Side-chain swaps in a minibinder against a sugar-phosphate nucleotidyl transferase

The site on this sugar-phosphate nucleotidyl transferase from the TACK group posed a mixed chemical problem. It presented a strand edge with backbone groups available for hydrogen bonding, aromatic side chains that invited nonpolar cover, and charges of both signs nearby. An 85-residue minibinder had to accommodate all of these at once. All structures and changes in binding described here were computed, and none was confirmed by measurement.

Target sequence: MRALILAGGFGKRLAPLTNEVPKPLVPVAGKPILVRQIEWLREQGVTDFVVAVGYLRHKVFEALGDGRKYGVRIFYSVEEEPLGTGGAIKNAAPFLEDDVFLVTNGDVLTNLRVEPLLRALEGADAAIALVPLRSPYGVVEIDGEGRVLAFREKPVLEHYINAGVYAMRREALKDLPDRGNIEETLFPRLAERRRLRAVVYKDAFWRSIDTLKDLEEAEKMLSDGKS

Starting binder sequence: GVTMKELVEKIKEFLKSKPKSKIQSDDKYLKIYLPTPNDVEDFAKEFSYPKYLVNAEPDRYVVFIRFANEEGRSVMGGKTIEVNQ

The predicted pose of the binder on its target:
């Protein structure tokens, strides 16, 4: 089974770190994001990867090579221009040869297990991982007179967000756009057709690395052993 | 569109300026061997079709163009091509 890692973005919100280092190679607790994703999936039996690359792709080639040093095989799907998440998958589509494949956003760090996603494809074209929403702000309860009844700083809420980890059937590839995000194109259409399944991961470690604050929080979480 | 024969001819012309490059095929892929990262950049600028993958071997790069699906048919609808020995 092949996994596609979407790693072609500019990483602008991590500038200046990403002025000379592409986002997939930014280290978190001493290890590049992309390496953490490869190891996370390899531990689950995934040994064959396509990495979608764009910005500073030569540095990715030099750092990861053919994947042999990680016990995997890596091929690179080259994007000359930003295609969006849906466009990136379509660009790699001729090389997603298995009936089922995995896709990850290249800025996600997680320990979630992919087997439930694979099972959820039964009767569906794609299955997406969901995680609880973490509020970035305090959540406050008040009474009808404005008295504060409770103040919860940055709580975990019982709302679920897209985790950026998918299992997909190869036949879904035909409906992908040449350019555009899968979240705005294919996934809404699959949901309308009842062909999109979800798996909720209430207790998984999950972080999206987009800003320096995200990087700092991920470093802290990995140091605490909560990964 | 572009037949696999026409594509191979365009690639061979591209490779004339690339010493130590070569082109081969097997039953599934057309393979273009490029010695340097700059050759990969030049390839990427010249060829937006067909879709391809890059393998970054220790001492060279290999561009893979799939011309057969899982049942041996070209993904571009072209013919099986003749390549170097």
């Amino acid at each position: 089974m092949r996994a596609l890692i979407l790693a072609g973005g500019f990483g602008k919100r991590l500038a200046p770190l990403t002025n000379e280092v592409p986002k997939p190679l930014v280290p978190v607790a001493g290890k590049p994001i992309l390496v953490r994703q490869i190891e996370w999936l390899r531990e689950q039996g995934v040994t064959d990867f396509v990495v979608a690359v764009g910005y500073l792709r030569h540095k990715v080639f030099e750092a990861l090579g053919d994947g042999r040093k990680y016990g995997v095989r890596i091929f690179y799907s080259v994007e000359e221009e930003p295609l969006g998440t849906g466009g990136a998958i379509k660009n790699a589509a001729p090389f997603l040869e298995d009936d089922v494949f995995l896709v990850t956003n290249g800025d996600v760090l997680t320990n979630l297990r992919v087997e439930p996603l694979l099972r959820a494809l039964e009767g569906a074209d794609a299955a997406i991982a969901l995680v609880p929403l973490r509020s970035p702000y305090g959540v406050v309860e008040i009474d009808g007179e404005g008295r504060v009844l409770a103040f919860r700083e940055k709580p975990v809420l019982e709302h679920y967000i897209n985790a950026g980890v998918y299992a997909m059937r190869r036949e879904a590839l035909k409906d992908l756009p040449d350019r555009g995000n899968i979240e705005e194109t294919l996934f809404p259409r699959l949901a309308e057709r009842r062909r999109l399944r979800a798996v909720v991961y209430k207790d998984a470690f999950w972080r999206s690395i987009d800003t320096l604050k995200d990087l700092e929080e991920a470093e802290k979480m990995l140091s605490d052993g909560k990964s | 569109g572009v037949t696999m024969k026409e594509l191979v001819e365009k690639i061979k012309e591209f490779l004339k300026s690339k010493p130590k490059s070569k082109i081969q095929s097997d039953d599934k892929y057309l393979k273009i061997y490029l010695p340097t990262p700059n050759d990969v950049e030049d390839f990427a600028k010249e060829f937006s079709y067909p879709k391809y993958l890059v393998n970054a071997e220790p001492d060279r790069y290999v561009v893979f163009i799939r011309f057969a699906n899982e049942e041996g048919r070209s993904v571009m609808g072209g013919k099986t091509i003749e390549v170097n020995q």

In the starting model, the binder's third strand ran along the target, with V54 hydrogen-bonded backbone to backbone with target Y76, and A56 likewise with target D66. Binder L53 lay against target V50, F75, S77 and F95, while binder E41, K28 and R66 formed salt bridges. Each mutant was built from and compared with the current lead, initially this starting design. Swaps always refer to the binder, and target residues are identified as such.

Introduced together, L53→V and A56→P were predicted to impair binding. The shorter valine touched target Y76 but no longer reached V50. Proline, which has no amide hydrogen to donate, lost the backbone hydrogen bond to target D66. Either loss could have outweighed a new hydrogen bond from binder N55 to the backbone of target I74, and the mutant was set aside.

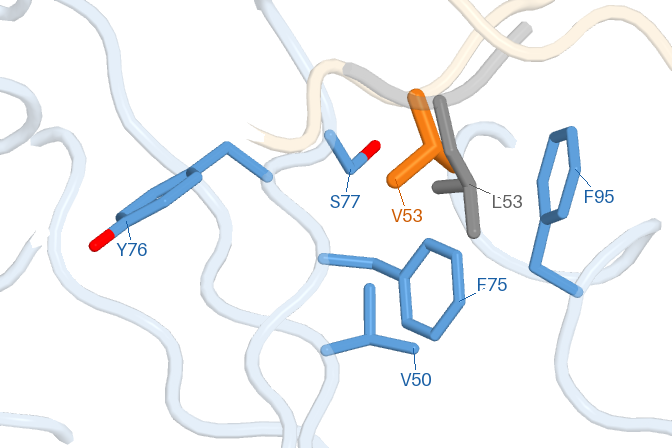
L53→V beside target V50, F75, Y76, S77 and F95, with the old side chain in gray, the new one in orange and target residues in blue. Each close-up shows one of several predicted models, with close polar atoms joined by dashes; the description keeps to bonds found in a majority of the models.

With K45→L and E70→Q, the modelled hold on the target loosened greatly, and no reliable bound arrangement emerged. K45, in the second helix, had only grazed target E80, and E70, in the third, had made no persistent contact. These sparse contacts did not explain so large a decline.

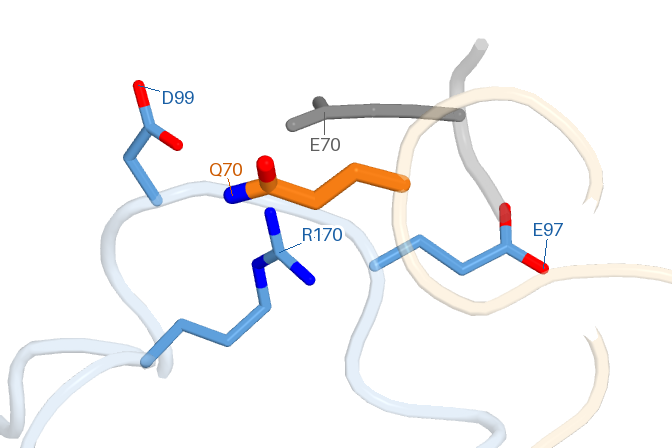
E70→Q overlaid on the earlier design's pose, with target E97, D99 and R170.

The binder was next altered by N55→S and R66→K, and its predicted grip tightened greatly. Serine stayed against target F75. Lysine, on the fourth strand, preserved the salt bridge to target E97 and the contact with F95 while also reaching P94. Elsewhere, binder P58 met target R68, and A56 lost its side-on contact with target Y76. The slimmer lysine may have fitted its niche better, although the two swaps were not separated. This mutant became the current lead.

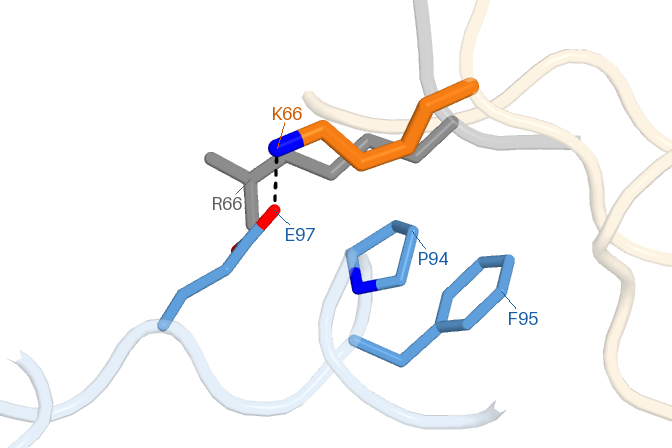
R66→K with target P94, F95 and E97.

Swapped into the current lead, E41→N and Y61→E severely impaired predicted binding, leaving the binder without a dependable placement. From the second helix, E41 had formed a salt bridge with target R57 and a hydrogen bond with H58. On the fourth strand, Y61 had rested against target F61. Removing a paired charge and putting a carboxylate beside an aromatic ring were both plausible causes.

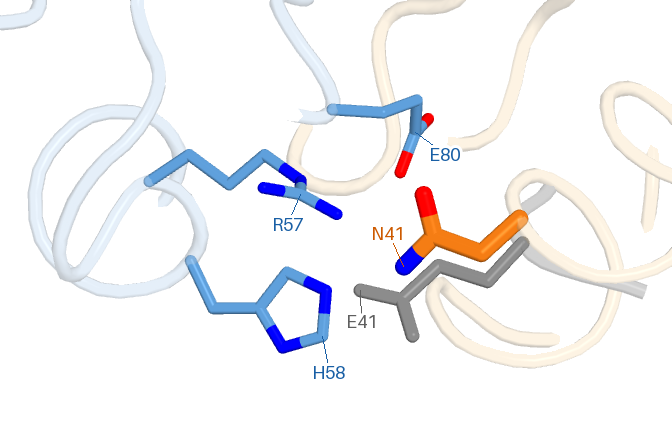
E41→N overlaid on the earlier design's pose, with target R57, H58 and E80.

With Y52→F and I65→L, the computed hold was essentially unchanged. Phenylalanine kept the loop's contact with target V78 but lacked the hydroxyl that had bonded to target E80, suggesting that this bond contributed little. Position 65 lost a marginal contact with target F95, and binder P37 lost its contact with target H58. Neither swap was retained.

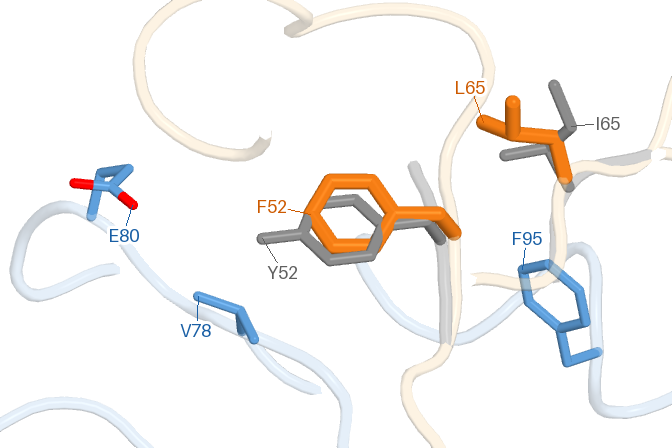
Y52→F and I65→L with target V78, E80 and F95.

The swaps E41→Q and K51→Q sharply loosened the predicted grip, and the complex could not be modelled with confidence. Glutamine has nearly the shape of glutamate but cannot form the salt bridge to target R57. The loop residue K51 had lain along target N91 and P94, so its replacement may also have contributed.

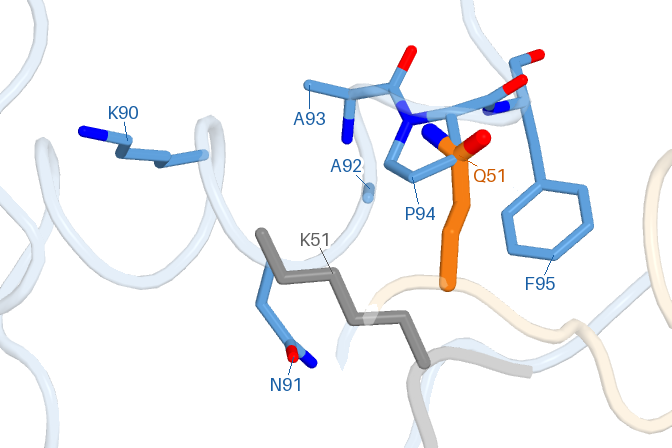
K51→Q overlaid on the earlier design's pose, with target K90, N91, A92, A93, P94 and F95.

Combining E41→Q with L53→F was predicted to impair binding heavily, again with no trustworthy bound structure. The charge facing target R57 was absent, and a rigid ring may have crowded the space that leucine had filled among target V50, F75, S77 and F95. Every replacement of E41 had fared very poorly, which implicated its carboxylate, though each had come with a second swap.

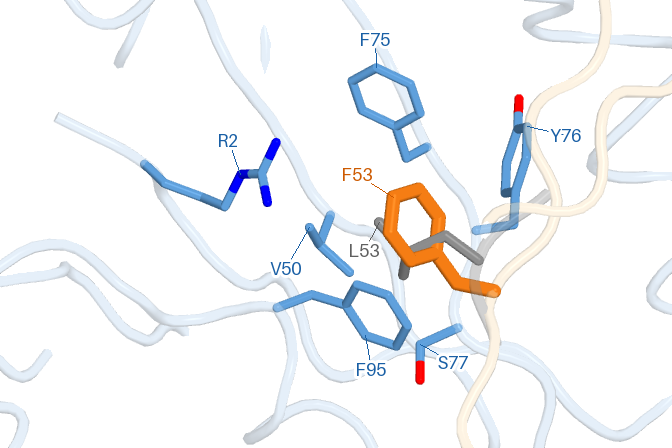
L53→F overlaid on the earlier design's pose, with target R2, V50, F75, Y76, S77 and F95.

With S55→R and A56→V, the modelled hold loosened. Arginine remained against target F75 and added hydrogen bonds to the backbone of target D66 and I74. Valine touched target Y76 but lost the backbone bond to D66, and binder P58 parted from target R68. As with proline, a residue larger than alanine at position 56 accompanied the loss of that bond, suggesting that this end of the strand needed a close approach.

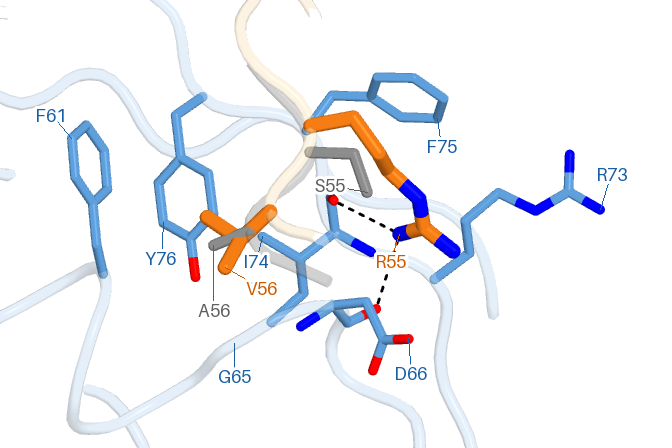
S55→R and A56→V with target F61, G65, D66, R73, I74, F75 and Y76.

Altering the binder by Y29→T and A44→V weakened its predicted grip. On the second strand, threonine failed to maintain the contact that tyrosine had made with target F95. The K28 salt bridge to target E97 and the P58 contact with target R68 also disappeared. V44, in the second helix, settled against target V78 and E80, and binder V40 met target H58, but these gains apparently did not compensate.

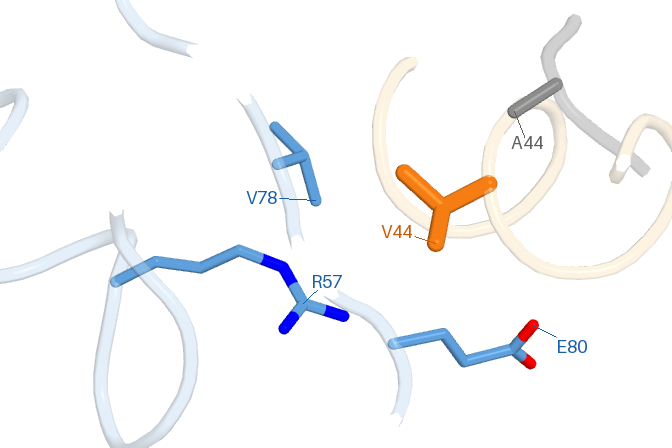
A44→V with target R57, V78 and E80.

Placed in the current lead, K12→L and P50→V boosted predicted binding. Neither position, in the first helix and a loop respectively, touched the target consistently before or after. Binder S48 gained a contact with target E80, while P58 lost its contact with target R68. Replacing proline may have let the loop settle differently, but the contacts gave no firm explanation. Both swaps were carried forward.

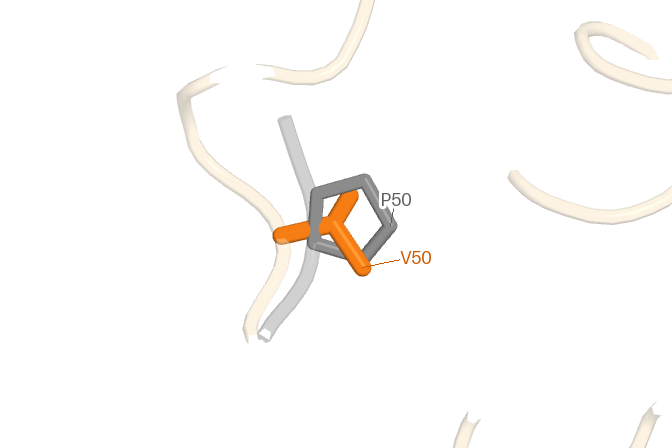
P50→V, with no target residue close enough to be drawn.

With K51→S and Y61→I, the computed hold loosened. Serine hydrogen-bonded to target N91, including its backbone, and still touched P94. Isoleucine, however, lost the contact that tyrosine had made with target F61. Together with the earlier glutamate swap, this suggested that position 61 benefited from the reach and flat face of an aromatic ring, although shortening K51 could also have carried a cost.

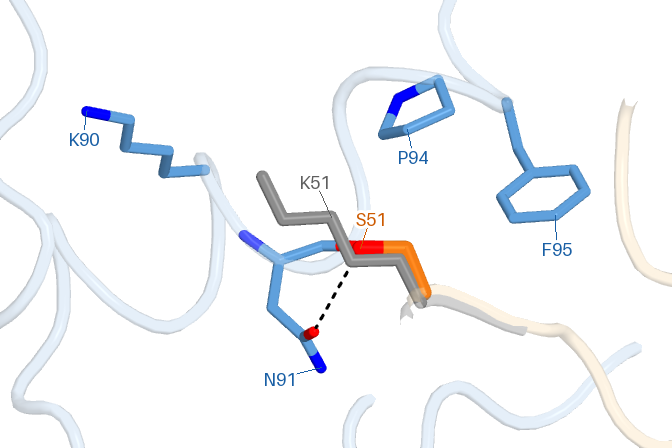
K51→S with target K90, N91, P94 and F95.

The swaps K10→R and K22→R left the predicted grip about as it was. Both conserved a positive charge, in the first helix and first strand respectively, and neither position engaged the target before or after. They were not kept.

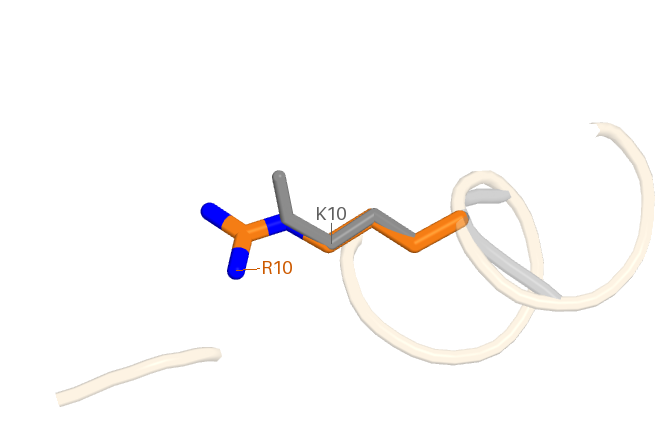
K10→R, with no target residue close enough to be drawn.

Introducing K45→R and L53→R drastically impaired predicted binding, and no convincing docked structure was obtained. K45 had bonded to target E80 through its backbone, which arginine could in principle also do. The likelier cause was a long, charged side chain in the largely nonpolar patch formed by target V50, F75, S77 and F95. Smaller, aromatic and charged replacements for L53 had all appeared in poorer mutants, though never alone.

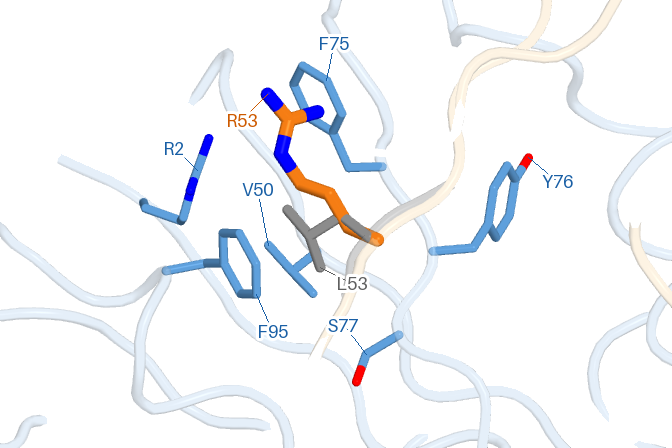
L53→R overlaid on the earlier design's pose, with target R2, V50, F75, Y76, S77 and F95.

With K45→L and F64→H, the modelled hold loosened. Position 45 went from a backbone hydrogen bond with target E80 to a glancing contact, and binder S48 lost touch with the same residue. Histidine, on the fourth strand, still lay against target F75, but its more polar ring was presumably a poorer partner. The complex remained well defined, so K45→L did not by itself prevent docking in this background.

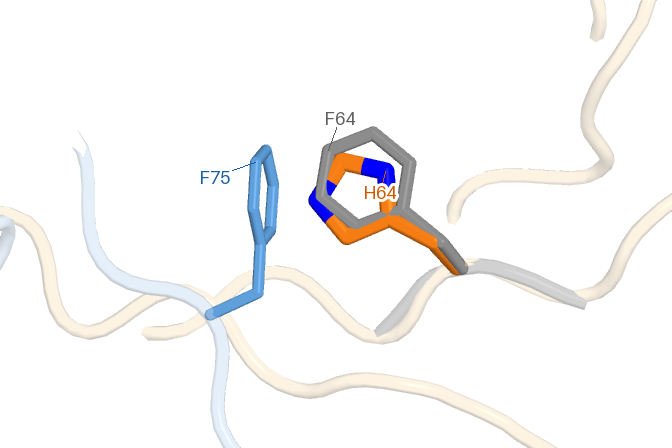
F64→H with target F75.

The binder was then altered by N38→D and E82→Y, which made no appreciable difference to its predicted grip. The swaps added a negative charge to the second helix and removed one from the fifth strand, at positions that had no lasting target contact in either form. The current lead stayed in place.

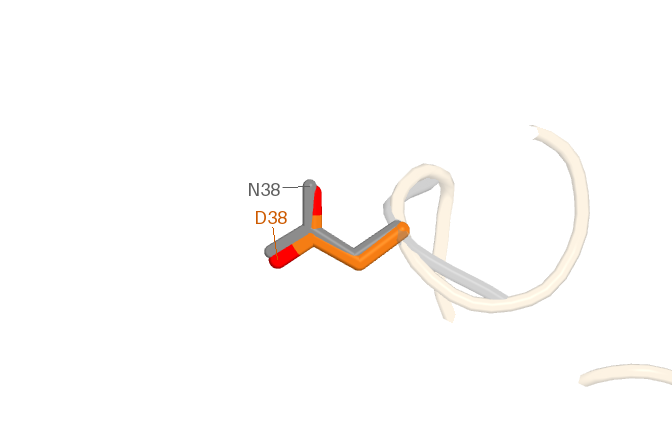
N38→D, with no target residue close enough to be drawn.

Swapped in together, Y29→I and K51→L greatly impaired predicted binding and left the binder's position uncertain. Y29 had covered target F95, and K51 had lain along target N91 and P94. Both replacements were shorter and branched, so they may have reproduced neither the ring's broad face nor lysine's flexible reach. Adding aliphatic character was evidently not sufficient here.

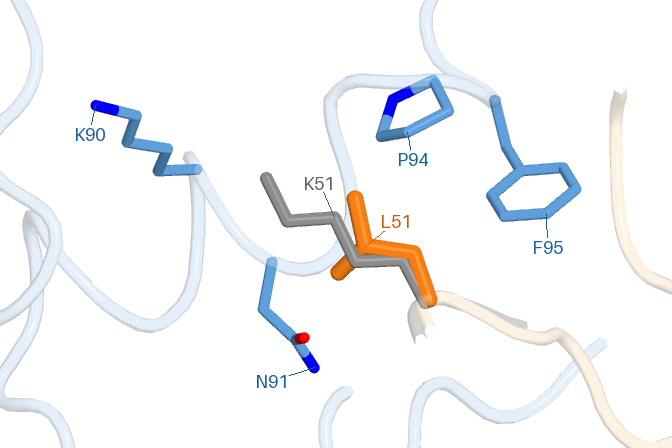
K51→L overlaid on the earlier design's pose, with target K90, N91, P94 and F95.

With A68→V and E82→Y, the computed hold was about the same. Neither the loop position 68 nor position 82 made a sustained target contact before or after, consistent with the previous result for E82→Y. The swaps were not adopted.

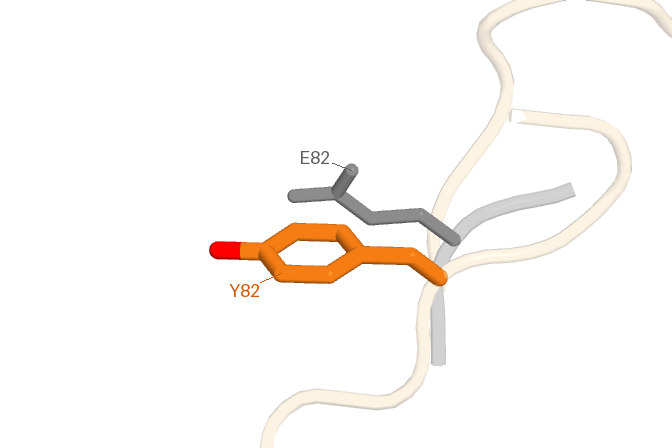
E82→Y, with no target residue close enough to be drawn.

The swaps P37→V and G72→E tightened the predicted grip. In the current lead, P37 had made no stable contact, whereas valine at this position in the second helix nestled against target H58 and F61. Binder E41 also gained close packing with its salt-bridge partner, target R57. Position 72 remained free of target contacts. The added nonpolar cover was the more direct explanation, although glutamate might have steadied the third helix better than glycine. Both swaps were kept.

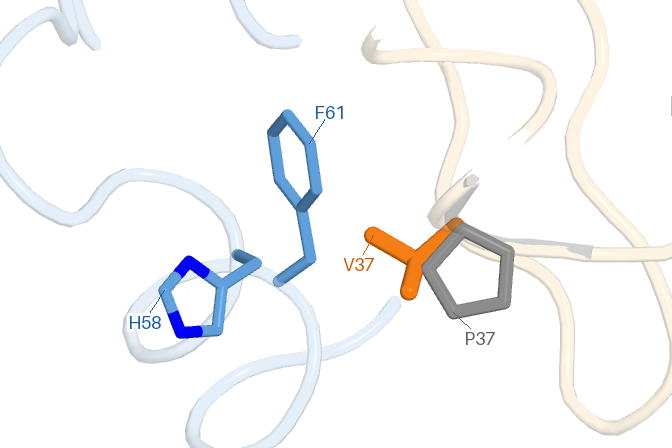
P37→V with target H58 and F61.

This mutant was the best design overall and was predicted to bind far better than the start, with a confidently modelled interface. It carried K12→L, P37→V, P50→V, N55→S, R66→K and G72→E.

Final binder sequence: GVTMKELVEKILEFLKSKPKSKIQSDDKYLKIYLPTVNDVEDFAKEFSYVKYLVSAEPDRYVVFIKFANEEERSVMGGKTIEVNQ

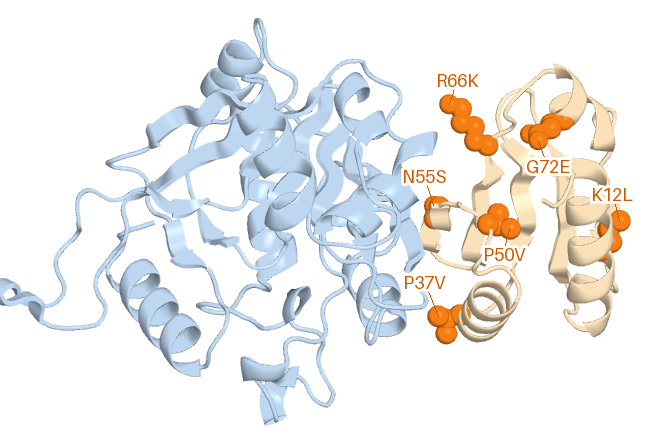
The whole final complex, with the target in pale blue, the binder in pale orange and side chains that differ from the start as orange spheres.

Because the swaps came in pairs, individual preferences remained inferences. The predictions favored a binder strand laid closely along the target, with V54 bonded to the backbone of target Y76, a small serine at 55, and alanine at 56 preserving the bond to target D66. Around this strand they favored leucine at 53 among target V50, F75, S77 and F95, and aromatic rings at 29, 61 and 64 against target F95, F61 and F75, respectively. Valine at 37 extended the nonpolar cover over target H58 and F61, while either tyrosine or phenylalanine at 52 served against target V78.

Among charged residues, the predictions favored glutamate at 41 opposite target R57, lysines at 28 and 66 beside target E97, and lysine at 51 along target N91 and P94. They argued against neutralizing position 41, changing the size or charge of 53, enlarging 56, replacing K45 or K51, or trading the rings at 29 and 61 for smaller side chains. New hydrogen bonds did not rescue mutants that had lost backbone pairing or aromatic cover.